Q: The target is the molybdopterin synthase sulfur carrier subunit from Archaea, and the binder is a nanobody, numbered sequentially along its chain.
Target sequence: MDFQVHCESAVSGPDRSERRAIIVRVLFFGPLAESLGERQVEIPLEFGTTIAQLIERLGLDDFVSGGLRVAIDGNLVNEFDSAIKDSSELAFLPPVSGG
Starting binder sequence: QVQLVESGGGLVQAGGSLRLSCAASGNIYRLNEMGWYRQTPGSQRELVATIFGWLTGRAGNTNYVDSVKGRFTISGDNAKNTVYLQMSSLKPEDTAVYYCNLMKFGATPEGAGDYWGQGTQVTVSS

This is the structural model for those sequences.
Amino acid sequence: MDFQVHCESAVSGPDRSERRAIIVRVLFFGPLAESLGERQVEIPLEFGTTIAQLIERLGLDDFVSGGLRVAIDGNLVNEFDSAIKDSSELAFLPPVSGG
Amino acid sequence: QVQLVESGGGLVQAGGSLRLSCAASGNIYRLNEMGWYRQTPGSQRELVATIFGWLTGRAGNTNYVDSVKGRFTISGDNAKNTVYLQMSSLKPEDTAVYYCNLMKFGATPEGAGDYWGQGTQVTVSS
């Protein structure tokens, strides 16, 4: 049993030893937003996290394979292997249909 | 503020089982990722298991390091704001301090952040 009286080691803010200093805005649209119950969140990420890693971590691989599109700062992307920059805005957009 | 309270560590024989608990309290955003990391002296903290979206009513998206797949199971209990790590078939190599982590999502950049518990020792004797 841990007898320490301290509750937690850190409040909000980057931990320099772990390099979790970037914060990105993520937008969810369509069925994904309905499923998660959120349309917009701020997510802390490690420096160097790629779009592909974020997709896997959030469990979105099947949605993207099913036609969900990804945009960064308003620009659609076709390659997911680049690092996400601090303060980027990522959007997970529904497939184009009916139009 | 966020508080993470870990419990369930201890001494166990190889082949045994333990269940770690991490109770989260305070201003927790509904979307978040929680998980367990472990560390031995002189090494960097290693990911063990994570669960994303466990408070949304979905089953949660889980991830595990390869060395624990099939032996450890992470799960969440929405009613208790608690995440569990069920550890089975424990090996001496699993001996470490286990830390609970919350990657807190937020409505603003200032509300998002990374929180850690103080750690609980797991010791597996051969």
Every structure here, and every verdict on binding, is inferred by computation; nothing has been measured. The first mutation is Asp114Asn, late in CDR3. What does Asp114 do beforehand, and what follows?

A: In the starting template, Asp114 has no steady contact with the target. The mutant is less likely to bind, by the model. Asn114 is about the same size but has no charge, and its placement stays unsettled. The contacts don't explain the drop. The template remains the starting design.

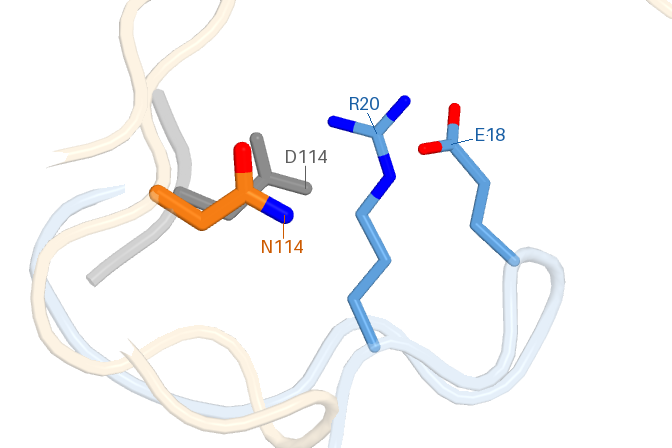
Asp114Asn, with the old side chain in gray, the new one in orange and the target's Glu18 and Arg20 in blue. Each close-up shows one of several predicted models, with close polar atoms joined by dashes; only those that persist from model to model count as bonds in the text.

Q: Next comes a pair on that template: Arg30Lys in CDR1 and Met103Asn in CDR3. What are the old residues touching?

A: Arg30 hydrogen-bonds to the backbone of the target's Leu36 and Gly37 and forms a salt bridge with its Glu38. Met103 rests against the target's Pro44 and Arg57. With both mutations, predicted affinity increases by a large margin, so this design becomes the template. Lys30 keeps the salt bridge and the bond to Gly37's backbone, while Asn103 stays against Pro44 and gains a hydrogen bond to its backbone. A plausible reason is that a polar side chain at 103 can satisfy exposed backbone there. But the pose shifts and the two changes arrive together, so neither can be credited alone.

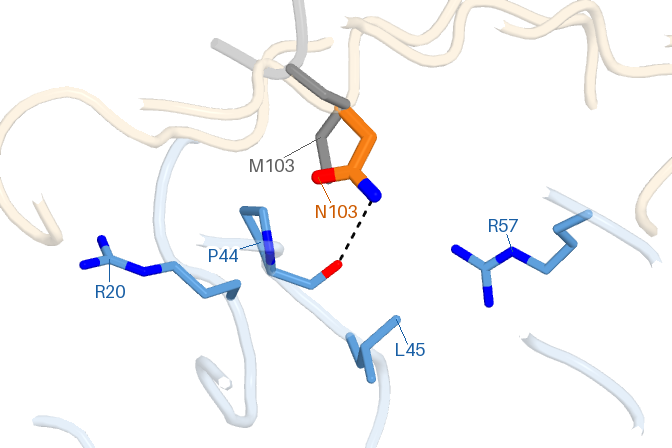
Met103Asn, shown with the target's Arg20, Pro44, Leu45 and Arg57.

Q: Now Asn103Trp and Tyr115Arg, both in CDR3. How does this design compare?

A: Asn103 is the residue bonded to Pro44's backbone; Tyr115 has no steady target contact. Together the mutations are predicted to diminish binding severely, and the template stays. Neither new side chain settles into a reliable position. Tryptophan's bulk and arginine's added charge are both possible culprits, and this design can't separate them.

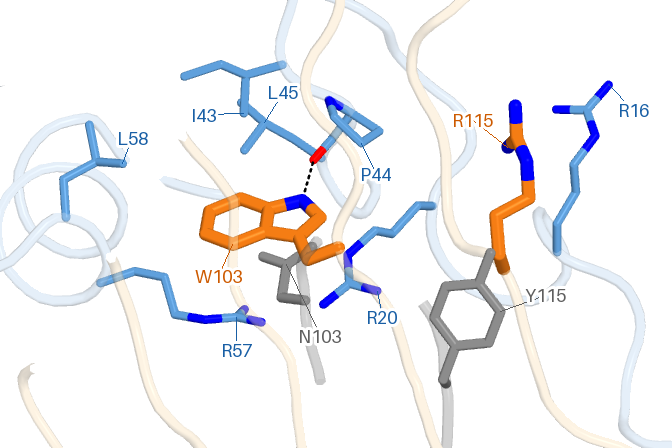
Asn103Trp and Tyr115Arg, shown with the target's Arg20, Pro44, Arg57 and Leu58 among the neighbors.

Q: What about Gly106Arg with Ala107Pro, in the middle of CDR3?

A: Gly106 pairs backbone to backbone with the target's Glu42, and the binder's Ala107 only grazes that same residue. The double mutant is expected to reduce affinity greatly, so it is not carried forward. The backbone pairing disappears, Arg106 has only a marginal contact with Glu42, and Pro107 has none. The pose moves, Lys30 loses its salt bridge, and the binder's Arg45 ends up near the target's Arg16, like charge facing like. The lost pairing is the likeliest reason, though the blame is shared between the two mutations.

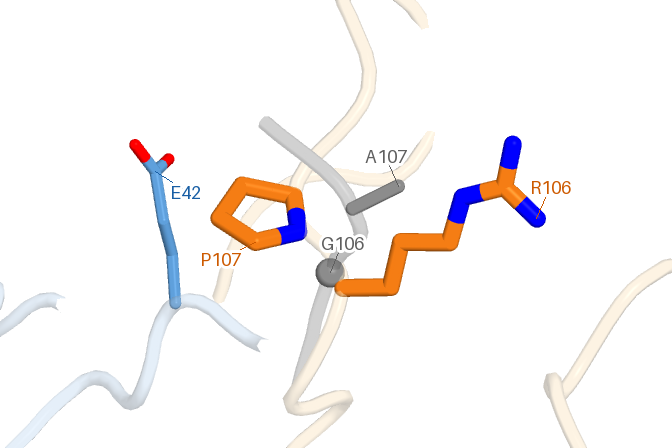
Gly106Arg and Ala107Pro beside the target's Glu42.

Q: Consider Gly57Asp in CDR2 together with Asn103Pro.

A: Gly57 makes no steady contact, whereas Asn103 holds Pro44's backbone. By the model, this design is far less likely to bind, and the template is unchanged. Neither replacement has a dependable placement. Proline's side chain can't form the hydrogen bond that asparagine makes, which may explain part of the loss, but Gly57Asp could contribute too.

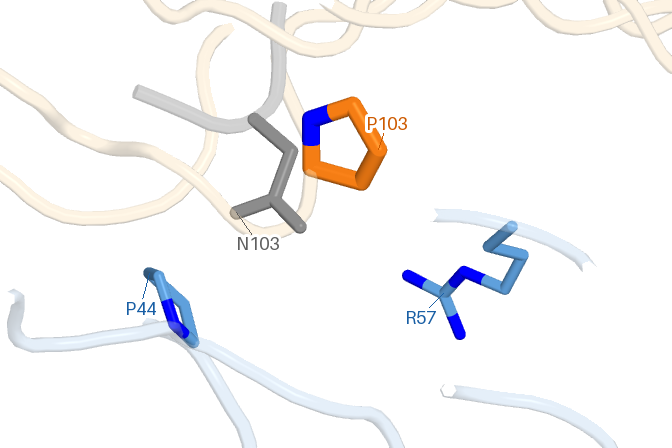
Asn103Pro, shown with the target's Pro44 and Arg57.

Q: And Asn103Glu with Asp114Gln?

A: In this template Asp114 lies against the target's Arg20, while Asn103 keeps its place at Pro44. The pair is predicted to destabilize the complex strongly, and the template stands. Both new side chains are left without a settled position. Glutamate is longer and charged where asparagine is compact and neutral, a possible reason for the loss, but the effect of Gln114 can't be separated out.

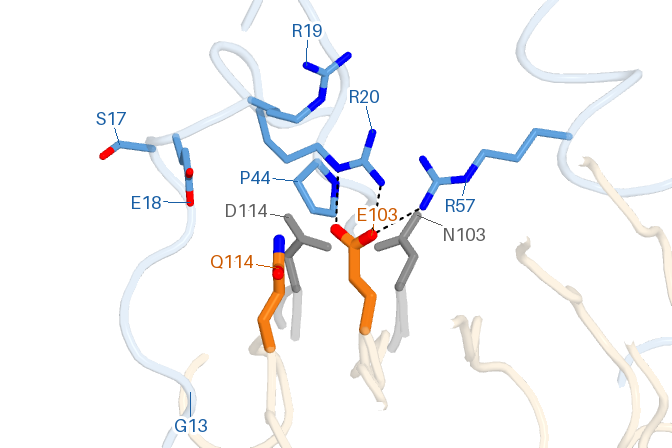
Asn103Glu and Asp114Gln, shown with the target's Arg20, Pro44 and Arg57 among the neighbors.

Q: The next mutation is Gly111Glu, further along CDR3. Does it touch anything?

A: Gly111 has no steady contact with the target. The mutation is predicted to boost binding, and Glu111 joins the template. Yet Glu111 makes no steady contact either. The differences lie elsewhere: the binder's Arg58 now hydrogen-bonds to the target's Ser35, and Phe105 regains contact with Val41. Any benefit therefore looks indirect, and the contacts don't show how it arises.

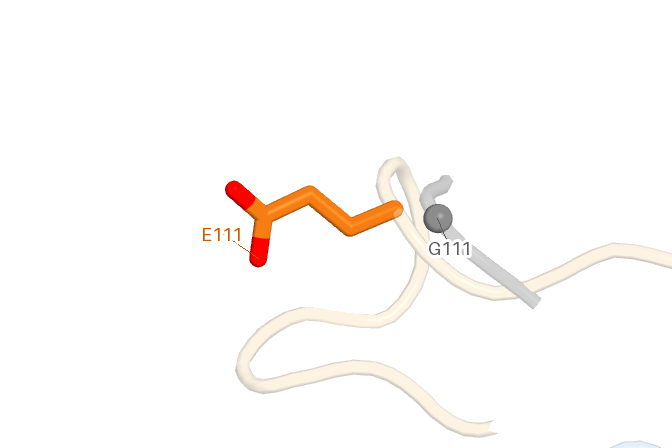
Gly111Glu, with no target residue close enough to be drawn.

Q: On this new template, what happens with Phe105Tyr?

A: Phe105, in CDR3, packs against the target's Val41, Ile43 and Leu58. Predicted affinity decreases, and phenylalanine is kept. Tyr105 reaches the same three residues, but the pose shifts. One inference is that the added hydroxyl, a polar group, suits this greasy patch less well than a plain ring.

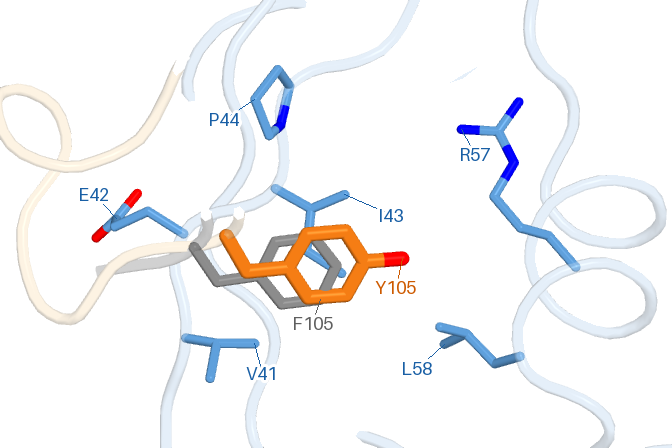
Phe105Tyr against the target's Val41, Ile43 and Leu58.

Q: Asn101Gln and Lys104Met come next, both in CDR3.

A: Asn101 hydrogen-bonds to the target's Arg20, and Lys104 has only a slight contact with Pro44. The design is expected to reduce affinity by a wide margin, so the template holds. Gln101 scarcely meets Arg20, and Met104 is as marginal as the lysine was. The binder's Tyr37 and Arg58 also lose their bonds to Arg20 and Ser35. The longer glutamine may fit poorly, but Lys104Met can't be excluded as a cause.

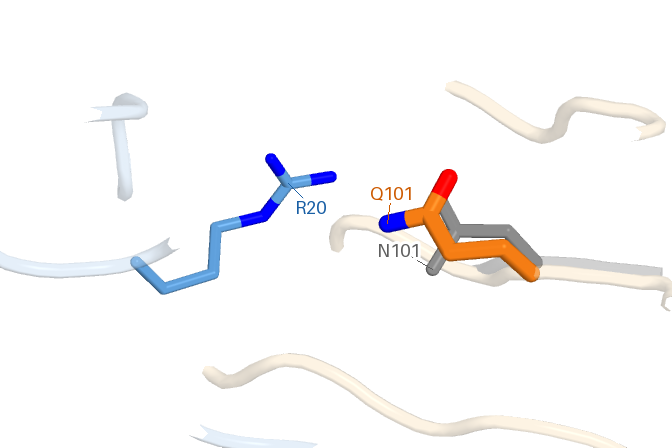
Asn101Gln beside the target's Arg20.

Q: How about Phe52Leu in CDR2 with Thr108Tyr in CDR3?

A: Phe52 packs on the target's Leu36 and Leu58, while Thr108 just grazes Glu42. This pair makes the design much less likely to bind, by the model, and it is dropped. Leu52 keeps Leu58 but loses Leu36; Tyr108 does no more than the threonine did. The pose shifts, and the binder's Leu31, Tyr37 and Asn61 each lose a contact. Leucine's smaller, non-aromatic side chain may cover the patch less fully, though Tyr108 could share the blame.

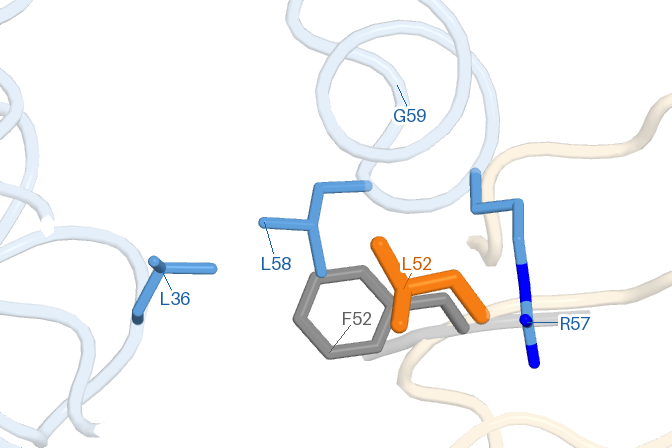
Phe52Leu, shown with the target's Leu36, Arg57, Leu58 and Gly59.

Q: Asn101 returns, this time alone, as Asn101Ala.

A: Asn101 still bonds to the target's Arg20 in the template. Removing its amide is predicted to diminish binding severely, and asparagine stays. Ala101 has no steady target contact, the pose shifts, and the bonds from Tyr37 to Arg20 and Arg58 to Ser35 go as well. Alanine's side chain can't hydrogen-bond, which may matter, though that alone need not account for so large a drop.

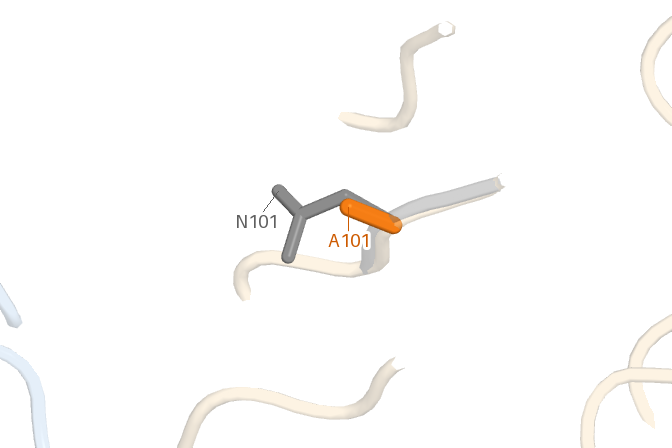
Asn101Ala, with no target residue close enough to be drawn.

Q: Asn103Trp is also tried by itself. What does the isolated mutation show?

A: Asn103 now lies against the target's Arg20 and Pro44 and bonds to Pro44's backbone. On its own, tryptophan is predicted to destabilize the complex, and the template is retained. Trp103 keeps the backbone bond and spreads over Ile43, Pro44, Leu54, Arg57 and Leu58. But the pose shifts, and Tyr37 and Asn61 lose hydrogen bonds to the target. More contact at one position doesn't guarantee a better design; the large ring may disturb its surroundings.

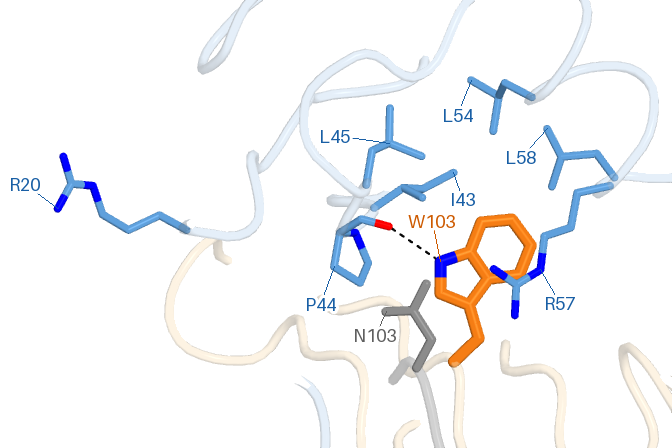
Asn103Trp, shown with the target's Ile43, Pro44, Leu54, Arg57 and Leu58 among the neighbors.

Q: What does Leu31Ser do in CDR1?

A: Leu31 packs on the target's Leu36 and Glu38. With serine, the design is less likely to bind, by the model, so leucine remains. Ser31 gains a hydrogen bond to Glu38 but gives up Leu36. The binder's Trp54 moves onto Leu36, while Phe52 leaves it. Trading a greasy side chain for a small polar one probably weakens the cover over Leu36.

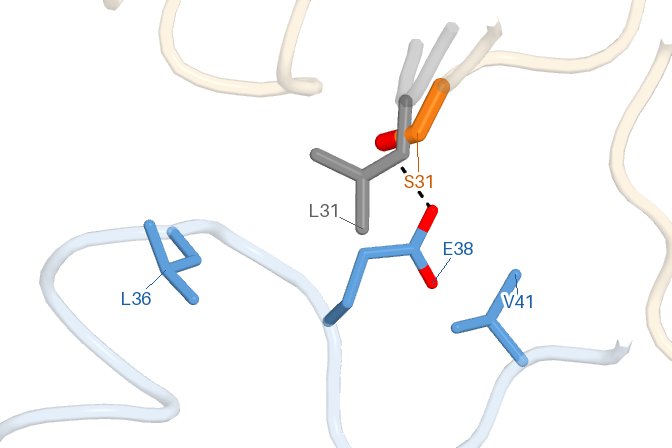
Leu31Ser, shown with the target's Leu36, Glu38 and Val41.

Q: And Phe105Leu?

A: Phe105 is the ring over the target's Val41, Ile43 and Leu58. Leucine here is expected to reduce affinity greatly, and the template keeps its phenylalanine. Leu105 has no reliable placement. Leucine is greasy but lacks the flat aromatic ring, so hydrophobicity alone is probably not enough.

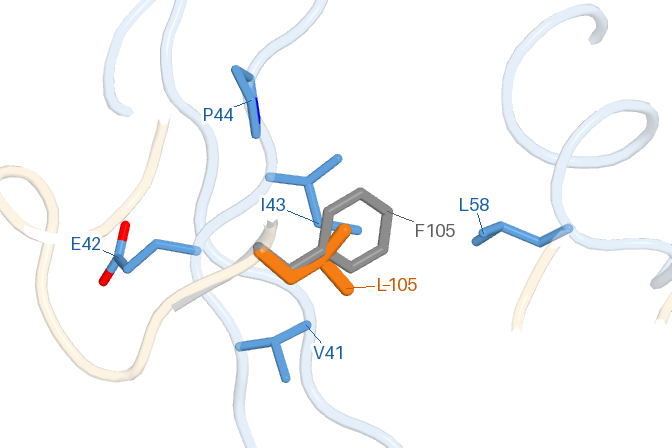
Phe105Leu, shown with the target's Val41, Ile43 and Leu58 among the neighbors.

Q: Asp114Asn has been tried on the starting design. What does it do on the current template?

A: Here Asp114 does have a partner: it packs on the target's Arg20 and forms a salt bridge with it. Even so, the mutation is predicted to enhance affinity, and Asn114 enters the template. Asn114 has no steady target contact, and Asn101 also loses its bond to Arg20. The contacts don't explain the gain. They do suggest that these links to Arg20 are not essential, and that the effect of this mutation depends on the surrounding sequence.

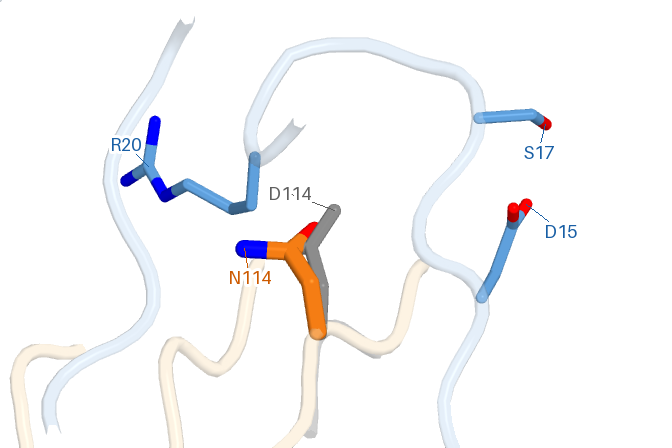
Asp114Asn on the later template, shown with the target's Asp15, Ser17 and Arg20.

Q: Then Tyr115Met, at the neighboring position?

A: Tyr115 has no steady target contact. Predicted affinity nevertheless decreases sharply, and the tyrosine stays. Met115 touches nothing steadily either, but the pose shifts. Perhaps the aromatic ring helps hold the loop in shape from within the binder; the target contacts can't confirm it.

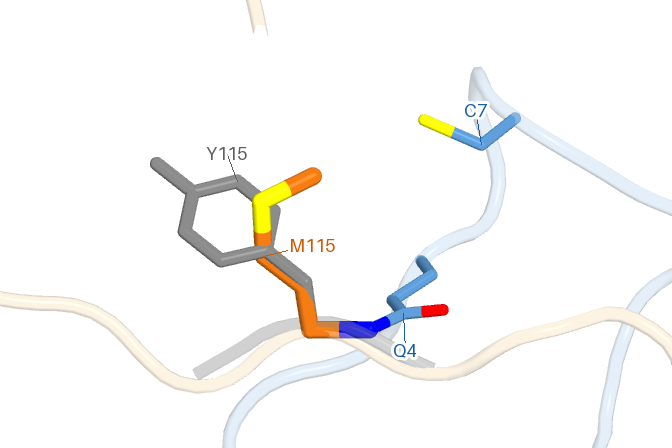
Tyr115Met, shown with the target's Gln4 and Cys7.

Q: Which design is the overall best?

A: It is the one carrying Arg30Lys, Met103Asn, Gly111Glu and Asn114 in place of Asp114. By the model, it is far more likely to bind than the starting design.
Final binder sequence: QVQLVESGGGLVQAGGSLRLSCAASGNIYKLNEMGWYRQTPGSQRELVATIFGWLTGRAGNTNYVDSVKGRFTISGDNAKNTVYLQMSSLKPEDTAVYYCNLNKFGATPEEAGNYWGQGTQVTVSS

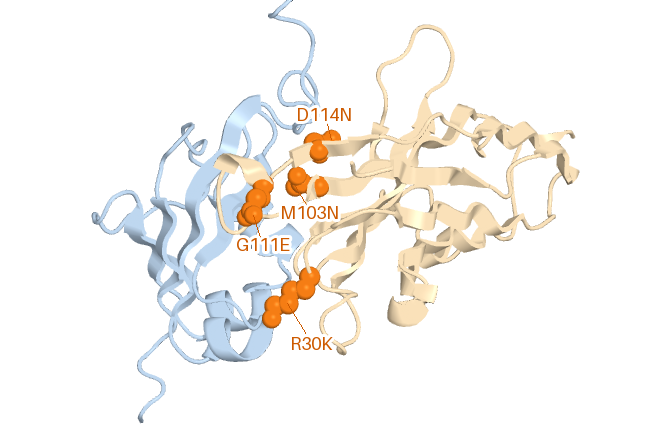
The whole final complex, with the target in pale blue, the binder in pale orange and the side chains that differ from the start as orange spheres.

Q: So what does this target want from a binder?

A: The predictions favor a greasy center with polar contacts around it. Phe105 belongs over the target's Val41, Ile43 and Leu58: both tyrosine and leucine do worse. Leu31 and Phe52 cover Leu36, with Phe52 also on Leu58; serine at 31 costs predicted affinity, and leucine at 52 fails only in company with Thr108Tyr, so that lesson is less certain.

Around this center, position 103 favors a compact, neutral, polar side chain that bonds to Pro44's backbone. Tryptophan does worse even alone, while proline and glutamate were tested only in pairs. Glu33 forms a salt bridge with the target's Arg57, and Asn61 bonds to the backbone of Glu56 and Arg57; neither was mutated. Gly106 is best left free to pair its backbone with Glu42, though the evidence comes from a double mutant.

Asn101 and Tyr115 are worth keeping even where their target contacts are weak or absent. Glu111 and Asn114 help for reasons the contacts don't reveal, and Asn114 does so only on the later template. What to avoid is bulk at 103, polarity at 31 or 105, and the assumption that more contacts, or one more salt bridge, must mean tighter predicted binding.